The target is PTS fructose transporter subunit IIA from Oceanobacillus, possibly just one domain of it: MSDKDLLKSAYISLHENLASKQAVFERIAEIAVNNHITGCKNEIINGLFQRENQSTTGFLDGFAIPHVISETVNHASVFILKNEEGIDWESLDGQETIFFIALLIPEKSQSHHLKLLSAIARLLMDEEIRQKLLQATDKEEISNLLTPAVCNR

The starting binder is a nanobody, numbered straight along its chain: QVQLVESGGGSVQAGGSLRLSCAASGNTSSLKRMGWFRQGPGKEREGVASINTQTGSAYYTDSVKGRFTISQDNAKNTIYLQMNSLKPEDTAMYFCAGALRNRYRVLDPENYDYWGRGTQVTVSS

In silico complex, binder last:
């Protein structure tokens, strides 16, 4: 499985108008099913909630990194949702979330792919990267900004 | 097109409580977020508490967490700020604000479109 398959144009959705955490998780699972990442929509949604209920995946400055490790995930995948309005994600910096970088991780390769989560988090520590992601208007720009984390360089 | 009117300010001794109210009138259904801001002498206006009018989710600046509670009564188009365990450093002009868009920086005054005239809160030691 190639690292270049982690983030495809089909996994990026800008201009979402989602109203709740439930809706965000349903949208992630829908994209995953439509792209054959999983056959089990409800298990992905439940897994995302179970992970989120342990501790927030809210990050900084309007970002969150929801993620789940699941037997039902065929290969590791990264999804980007940019929402028009803020959604409460219980982020510790006291902000809501509009930019979701979601990770679905197969159980068999979880140790390998948890480094991906760390790489994404480290990339998002750069304020300039966060601002460019928030301002991006097309999917190619998003992909290029995330390349250092999602591709082996 | 939206007017915001604060009330409930006044003077109280440290450790006391006050409840602020903000009544909204006009095209109030357009407000997606409302909040309380304050400005002390010689200081910039800062966010105190914010509420998403659609979900009821509330946010607070660190210095008031556990002491202040924001709430809403959508039937009356009113938000409240219950202020408990007041300290002299809480002394400020308190402003109600409303936003047409629910932007993610919920305590940033630049994200609010409508403002009240303010109500003074004075906490004596």
């Amino acid at each position: 499985m190639s690292d270049k398959d982690l983030l495809k144009s089909a996994y990026i959705s800008l201009h979402e108008n989602l109203a709740s955490k439930q809706a965000v998780f349903e949208r992630i699972a829908e994209i995953a099913v439509n792209n054959h990442i999983t056959g089990c929509k409800n298990e992905i949604i439940n897994g995302l909630f179970q992970r989120e209920n342990q501790s927030t995946t809210g990050f900084l400055d309007g970002f969150a990194i929801p993620h789940v490790i699941s037997e039902t995930v065929n290969h590791a995948s990264v999804f980007i949702l940019k929402n028009e309005e803020g959604i409460d994600w219980e982020s510790l910096d006291g902000q809501e979330t509009i930019f979701f970088i979601a990770l679905l991780i197969p159980e068999k390769s979880q140790s390998h792919h948890l480094k991906l989560l760390s790489a994404i988090a480290r990339l998002l520590m750069d304020e300039e990267i966060r601002q460019k992601l928030l301002q991006a208007t097309d999917k190619e720009e998003i992909s290029n900004l995330l390349t250092p984390a999602v591709c082996n360089r | 097109q939206v007017q915001l009117v604060e009330s409930g300010g006044g003077s109280v001794q440290a450790g006391g409580s006050l409840r602020l109210s903000c009544a909204a009138s006009g095209n109030t259904s357009s407000l997606k977020r409302m909040g309380w801001f304050r400005q002390g002498p010689g200081k910039e206006r800062e966010g105190v508490a914010s509420i998403n009018t659609q979900t009821g989710s509330a946010y607070y600046t660190d210095s008031v967490k556990g002491r202040f509670t924001i709430s809403q009564d959508n039937a009356k188009n009113t938000i409240y700020l219950q202020m408990n365990s007041l300290k002299p450093e809480d002394t400020a002009m308190y402003f109600c604000a409303g936003a047409l868009r629910n932007r993610y920086r919920v305590l940033d005054p630049e994200n609010y479109d409508y403002w009240g005239r303010g109500t003074q809160v004075t906490v004596s030691s």

Every structure and binding effect you will meet here is a computational prediction, and none has been measured.

With R33P, predicted binding comes out far weaker than for the starting design. The binder's R33, in CDR1, forms a salt bridge with the target's E96. Proline removes that charge and constrains the backbone, and either could explain why the model no longer places the binder with confidence.

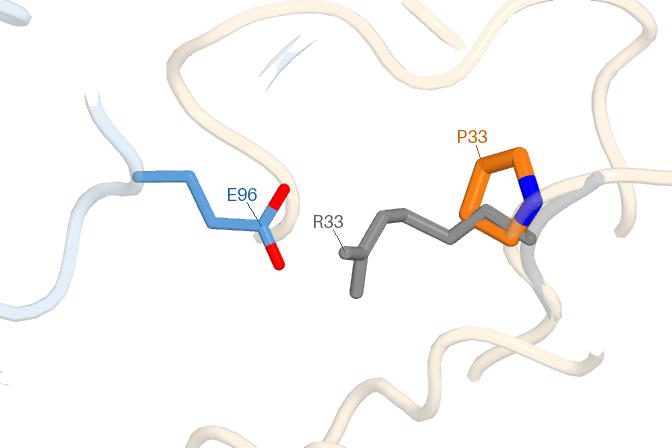
R33P is overlaid on the earlier pose near target E96, with the old side chain gray, the new one orange and the target blue. In every panel, a dashed line is a polar contact in that particular model; the description keeps to bonds found in a majority of the models.

Next we evaluate V106M. This binder is predicted to bind more weakly than the starting design. V106, in CDR3, rests against the target's E96. A longer, more flexible methionine may fit poorly there, although we have no reliable pose to check.

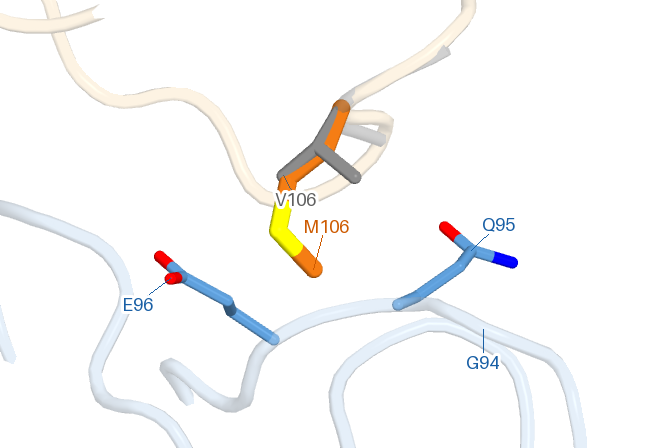
V106M is overlaid on the earlier pose beside target G94, Q95 and E96.

R105L is expected to leave the binder holding the target far less tightly. R105, in CDR3, only grazes the target's D61 and Q95, and the leucine version has no trustworthy pose. Such light contacts don't explain the drop; perhaps the positive charge matters near an acidic surface.

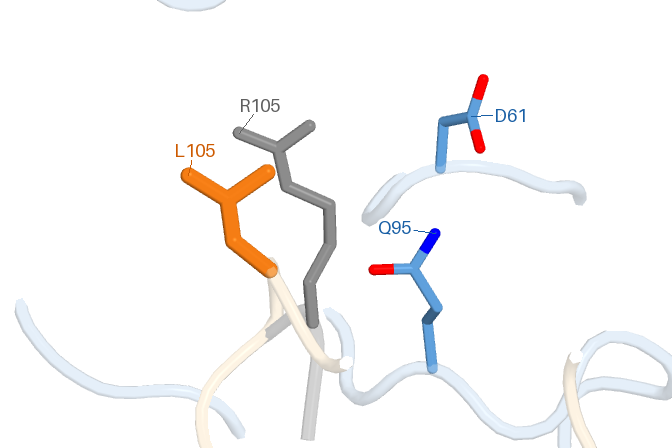
R105L appears with target D61 and Q95.

With Y104S, computed binding comes out far weaker. The ring of this CDR3 tyrosine lies against the target's D61, G62, E96 and I98. Serine keeps a hydroxyl but presumably leaves that space empty, and the binder's placement becomes uncertain.

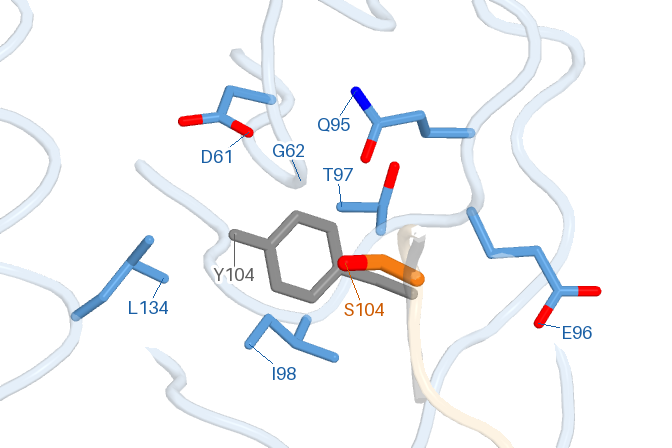
Y104S is overlaid on the earlier pose among target D61, G62, E96 and I98.

We then try Y104L. This binder is predicted to bind far more weakly than the starting design, again without a convincing pose. Leucine is sizeable and hydrophobic, so it seems this spot needs something more specific, perhaps the broad, flat face of a ring.

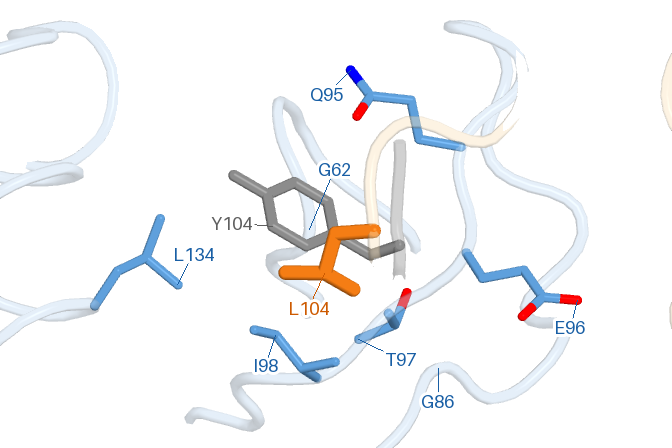
Y104L is overlaid on the earlier pose near target G62, E96 and I98.

Y104F, by the prediction, leaves the binder holding the target more tightly. Phenylalanine keeps the ring against the target's D61, G62, E96 and I98, and a hydrogen bond appears between its backbone and that of E96. The ring, then, seems to matter more than the hydroxyl. This becomes the best design so far, and we build on it.

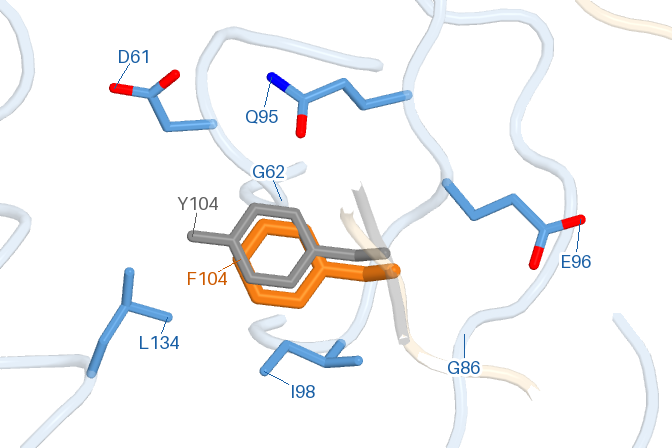
Y104F sits among target D61, G62, E96 and I98.

With S57K, predicted binding comes out far stronger than for the best design so far. In CDR2, the serine's hydrogen bond to the target's D88 is lost, while lysine still leans against that residue. Elsewhere, the binder's K32 settles against target E85, and its R101 gains a salt bridge and a hydrogen bond with target E84. Added positive charge plausibly suits this acidic patch, though the benefit may be partly indirect. We keep K57.

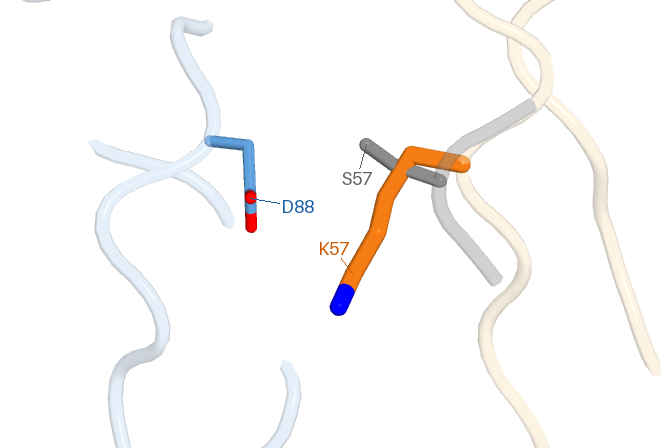
S57K is shown beside target D88.

Now we evaluate F104Y. This binder is predicted to bind about as strongly as the best design so far. Both rings touch the same target residues, now including L134, and both keep the backbone bond to E96. The restored hydroxyl reaches the backbone of target D61 for no evident gain, so phenylalanine's earlier edge may depend on context. F104 stays.

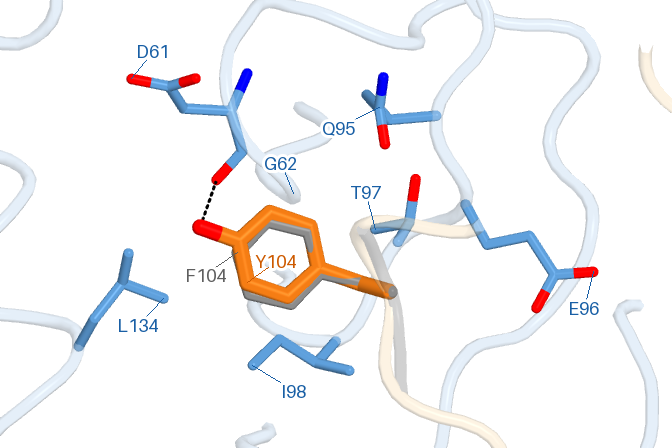
F104Y is drawn with target D61, G62, E96, I98 and L134.

K57R is expected to leave the binder holding the target far less tightly. Yet arginine forms a salt bridge with the target's D88 and touches E90, while the binder's N52 gains a hydrogen bond to target E96. Against that, the binder's N102 stops resting on target E85. The bulkier group may shift the fit, but these contacts don't explain so large a loss.

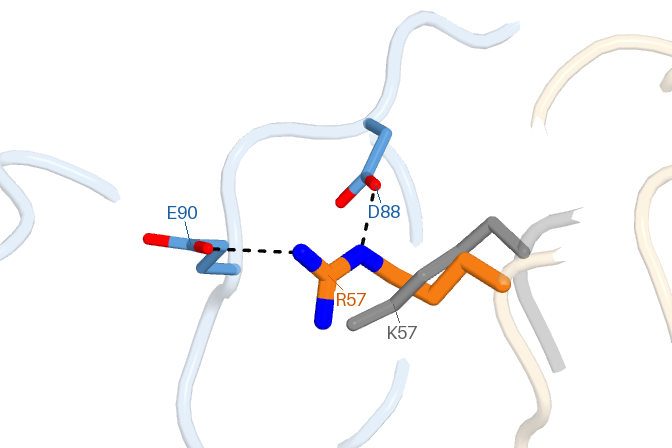
K57R appears with target D88 and E90.

With N102L+R105K, both in CDR3, modelled binding comes out stronger than for the best design so far. Leucine gives up asparagine's side-chain hydrogen bonds to the target's G86 and E96, but still lies against E85 and keeps the backbone bonds to E85 and G86. K105 retains a positive charge and only brushes target Q95, and the binder's K57 gains a salt bridge with target D88. This design alone cannot divide the credit, and we carry both changes forward.

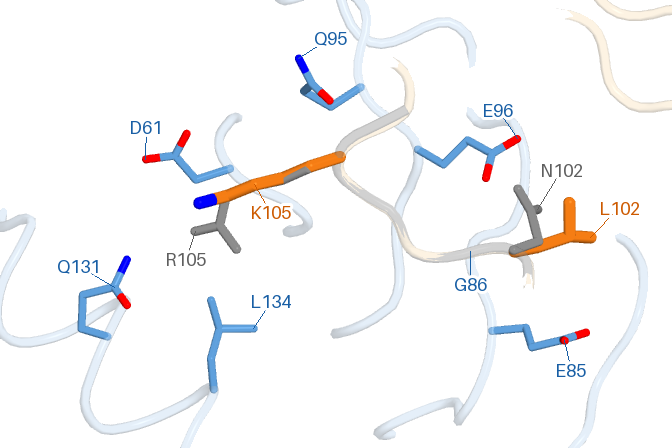
N102L+R105K is shown with target residues including E85, G86, Q95 and E96.

We turn to Y59L. This binder is predicted to bind far more weakly than the best design so far. Y59, in CDR2, hydrogen-bonds to the target's D88 and E96 and lies against G94 and E96. Leucine has neither the hydroxyl nor the ring, which may be why no dependable pose emerges.

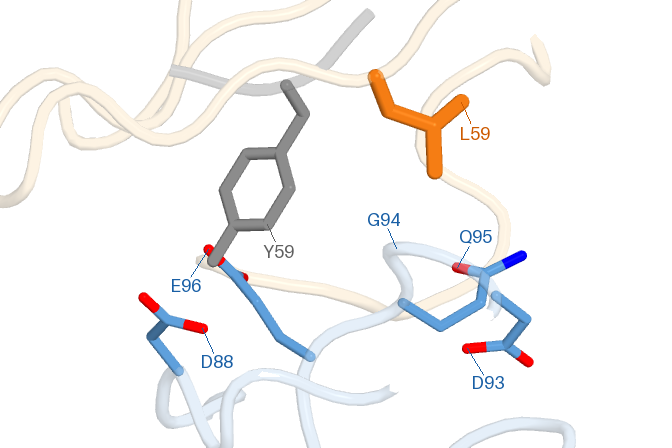
Y59L is drawn with target D88, G94 and E96.

Q54K+F104Y, by the prediction, leaves the binder holding the target about as tightly as the best design so far. Position 54, in CDR2, makes no lasting target contact with either side chain, so extra charge there may have little to act on. Y104 again bonds to the backbone of target D61, while the binder's Y59 loses touch with target G94. We keep neither change.

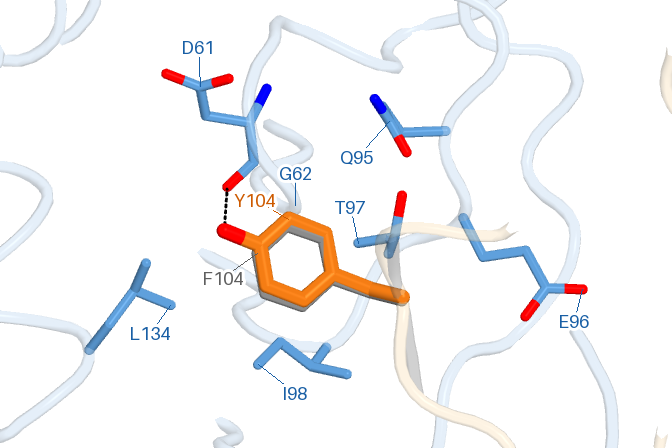
F104Y is shown among target D61, G62, E96, I98 and L134.

With F104D, predicted binding comes out far weaker. We lose the ring that covers the target's G62, I98 and L134, and put a negative charge near its acidic D61 and E96. Lost packing and repulsion could both contribute, and the model finds no secure placement.

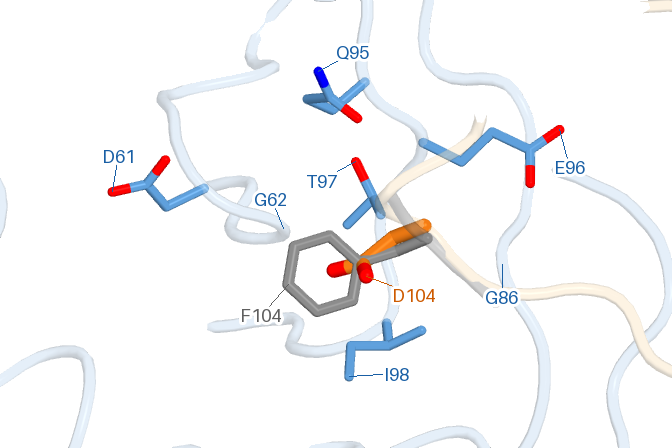
F104D is overlaid on the earlier pose near target D61, G62, E96 and I98.

Next comes R33L. This binder is predicted to bind far more weakly than the best design so far, and its pose is unreliable. Leucine cannot replace the salt bridge to the target's E96. Since it lacks proline's backbone constraint, the missing charge looks like the common cause.

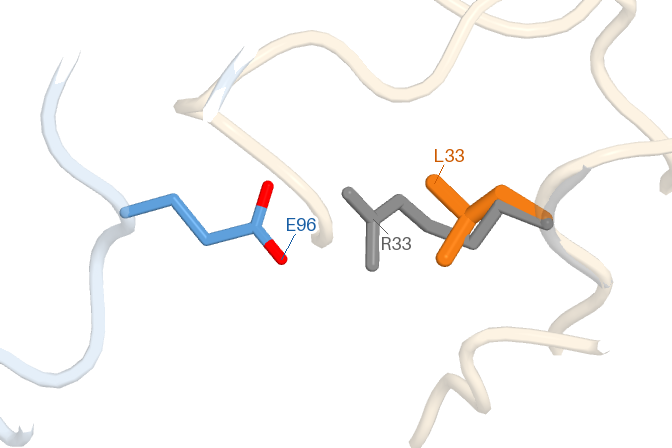
R33L is overlaid on the earlier pose beside target E96.

R33G is expected to leave the binder holding the target far less tightly. Glycine removes the side chain, and with it the bridge to target E96; again the pose is uncertain. Rigid, hydrophobic and tiny replacements all fare alike, which points to the arginine itself.

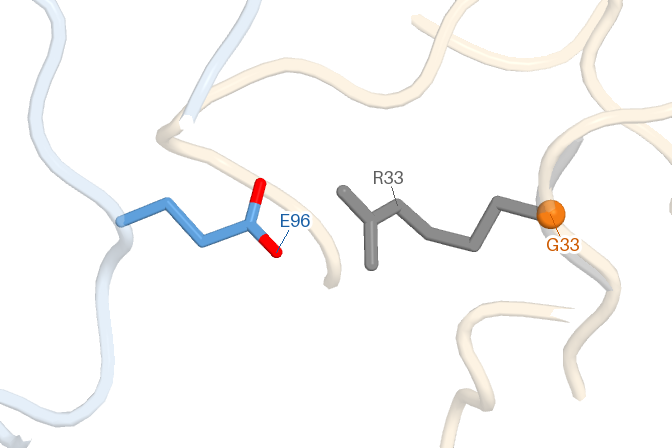
R33G is overlaid on the earlier pose next to target E96.

With L102N, computed binding comes out weaker than for the best design so far. Asparagine recovers its hydrogen bonds to the target's G86 and E96, but the backbone bond to E85 goes. Because K105 stays in place, this isolates a benefit from leucine. Perhaps those polar bonds don't repay the cost of stripping water from asparagine.

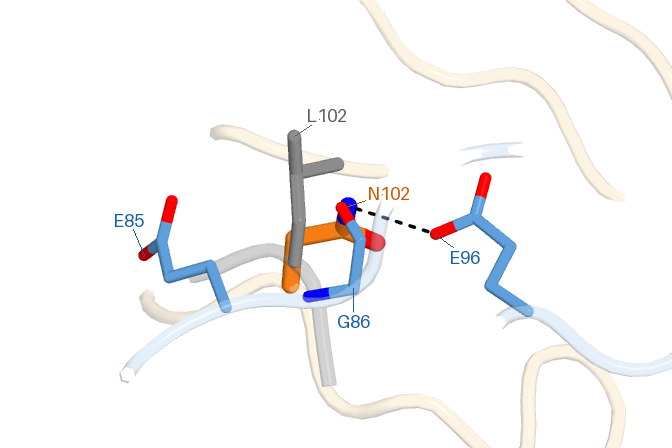
L102N appears with target E85, G86 and E96.

We evaluate Y59A+R101S. This binder is predicted to bind far more weakly than the best design so far, with no credible pose. Alanine removes the tyrosine's bonds to the target's D88 and E96. Serine removes a CDR3 charge that by now only skims target E85. The Y59L result makes the lost tyrosine a reasonable suspect, but we cannot separate the two changes.

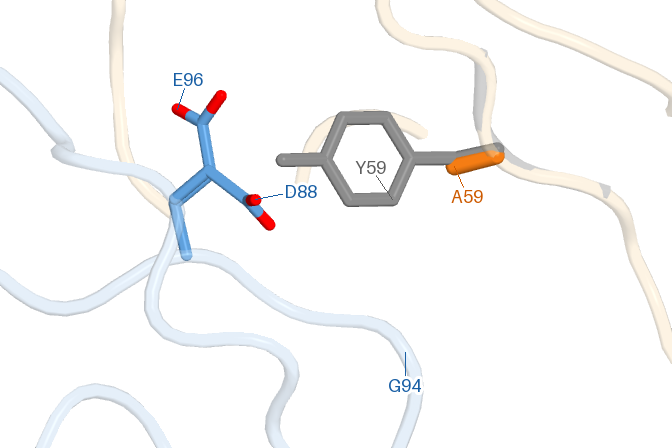
Y59A is overlaid on the earlier pose near target D88, G94 and E96.

Y59F+L102F, by the prediction, leaves the binder holding the target far less tightly. F59 keeps the ring but lacks the hydroxyl that reaches the target's D88 and E96, while F102 may be too bulky beside target E85 and G86. Without a reliable pose or either change alone, we cannot say which is responsible.

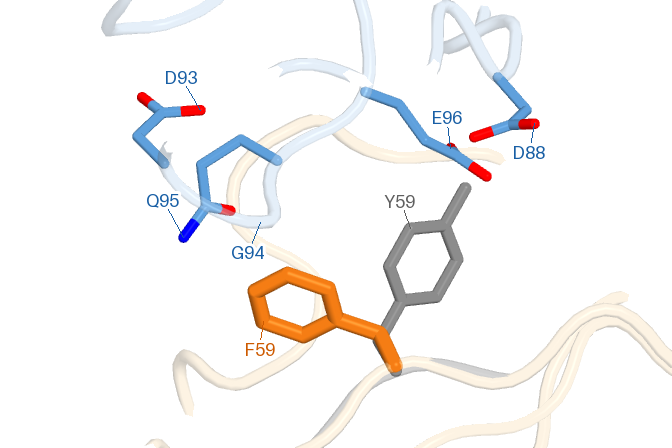
Y59F is overlaid on the earlier pose beside target D88, G94 and E96.

The best design overall therefore carries S57K+N102L+Y104F+R105K. It has a confidently modelled interface and is predicted to bind far more strongly than the starting nanobody.

Here is its sequence: QVQLVESGGGSVQAGGSLRLSCAASGNTSSLKRMGWFRQGPGKEREGVASINTQTGKAYYTDSVKGRFTISQDNAKNTIYLQMNSLKPEDTAMYFCAGALRLRFKVLDPENYDYWGRGTQVTVSS

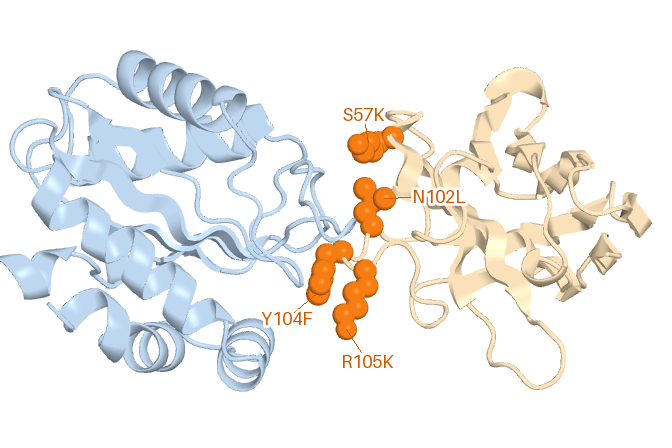
The final complex shows the target in pale blue, the binder in pale orange and the changed side chains as orange spheres.

So what does this target want? The predictions favor a binder that meets its acidic loops with well-placed positive charges: R33 against target E96, K57 against D88, and K32, which was never varied, against E85. They favor tyrosine at binder position 59, bridging target D88 and E96. In CDR3, they favor leucine at 102 against target E85, valine at 106 against E96, and an aromatic ring at 104 over D61, G62, E96, I98 and L134, with phenylalanine and tyrosine about equal in the later designs. Position 105 seems to prefer a positive side chain despite its faint contact.

The predictions argue against removing R33 or Y59, putting a non-aromatic residue at 104, or using methionine at 106 or leucine at 105. They also warn against counting on charge or extra bonds alone: arginine at 57 and asparagine at 102 both add attractive-looking contacts, and both are predicted to weaken binding.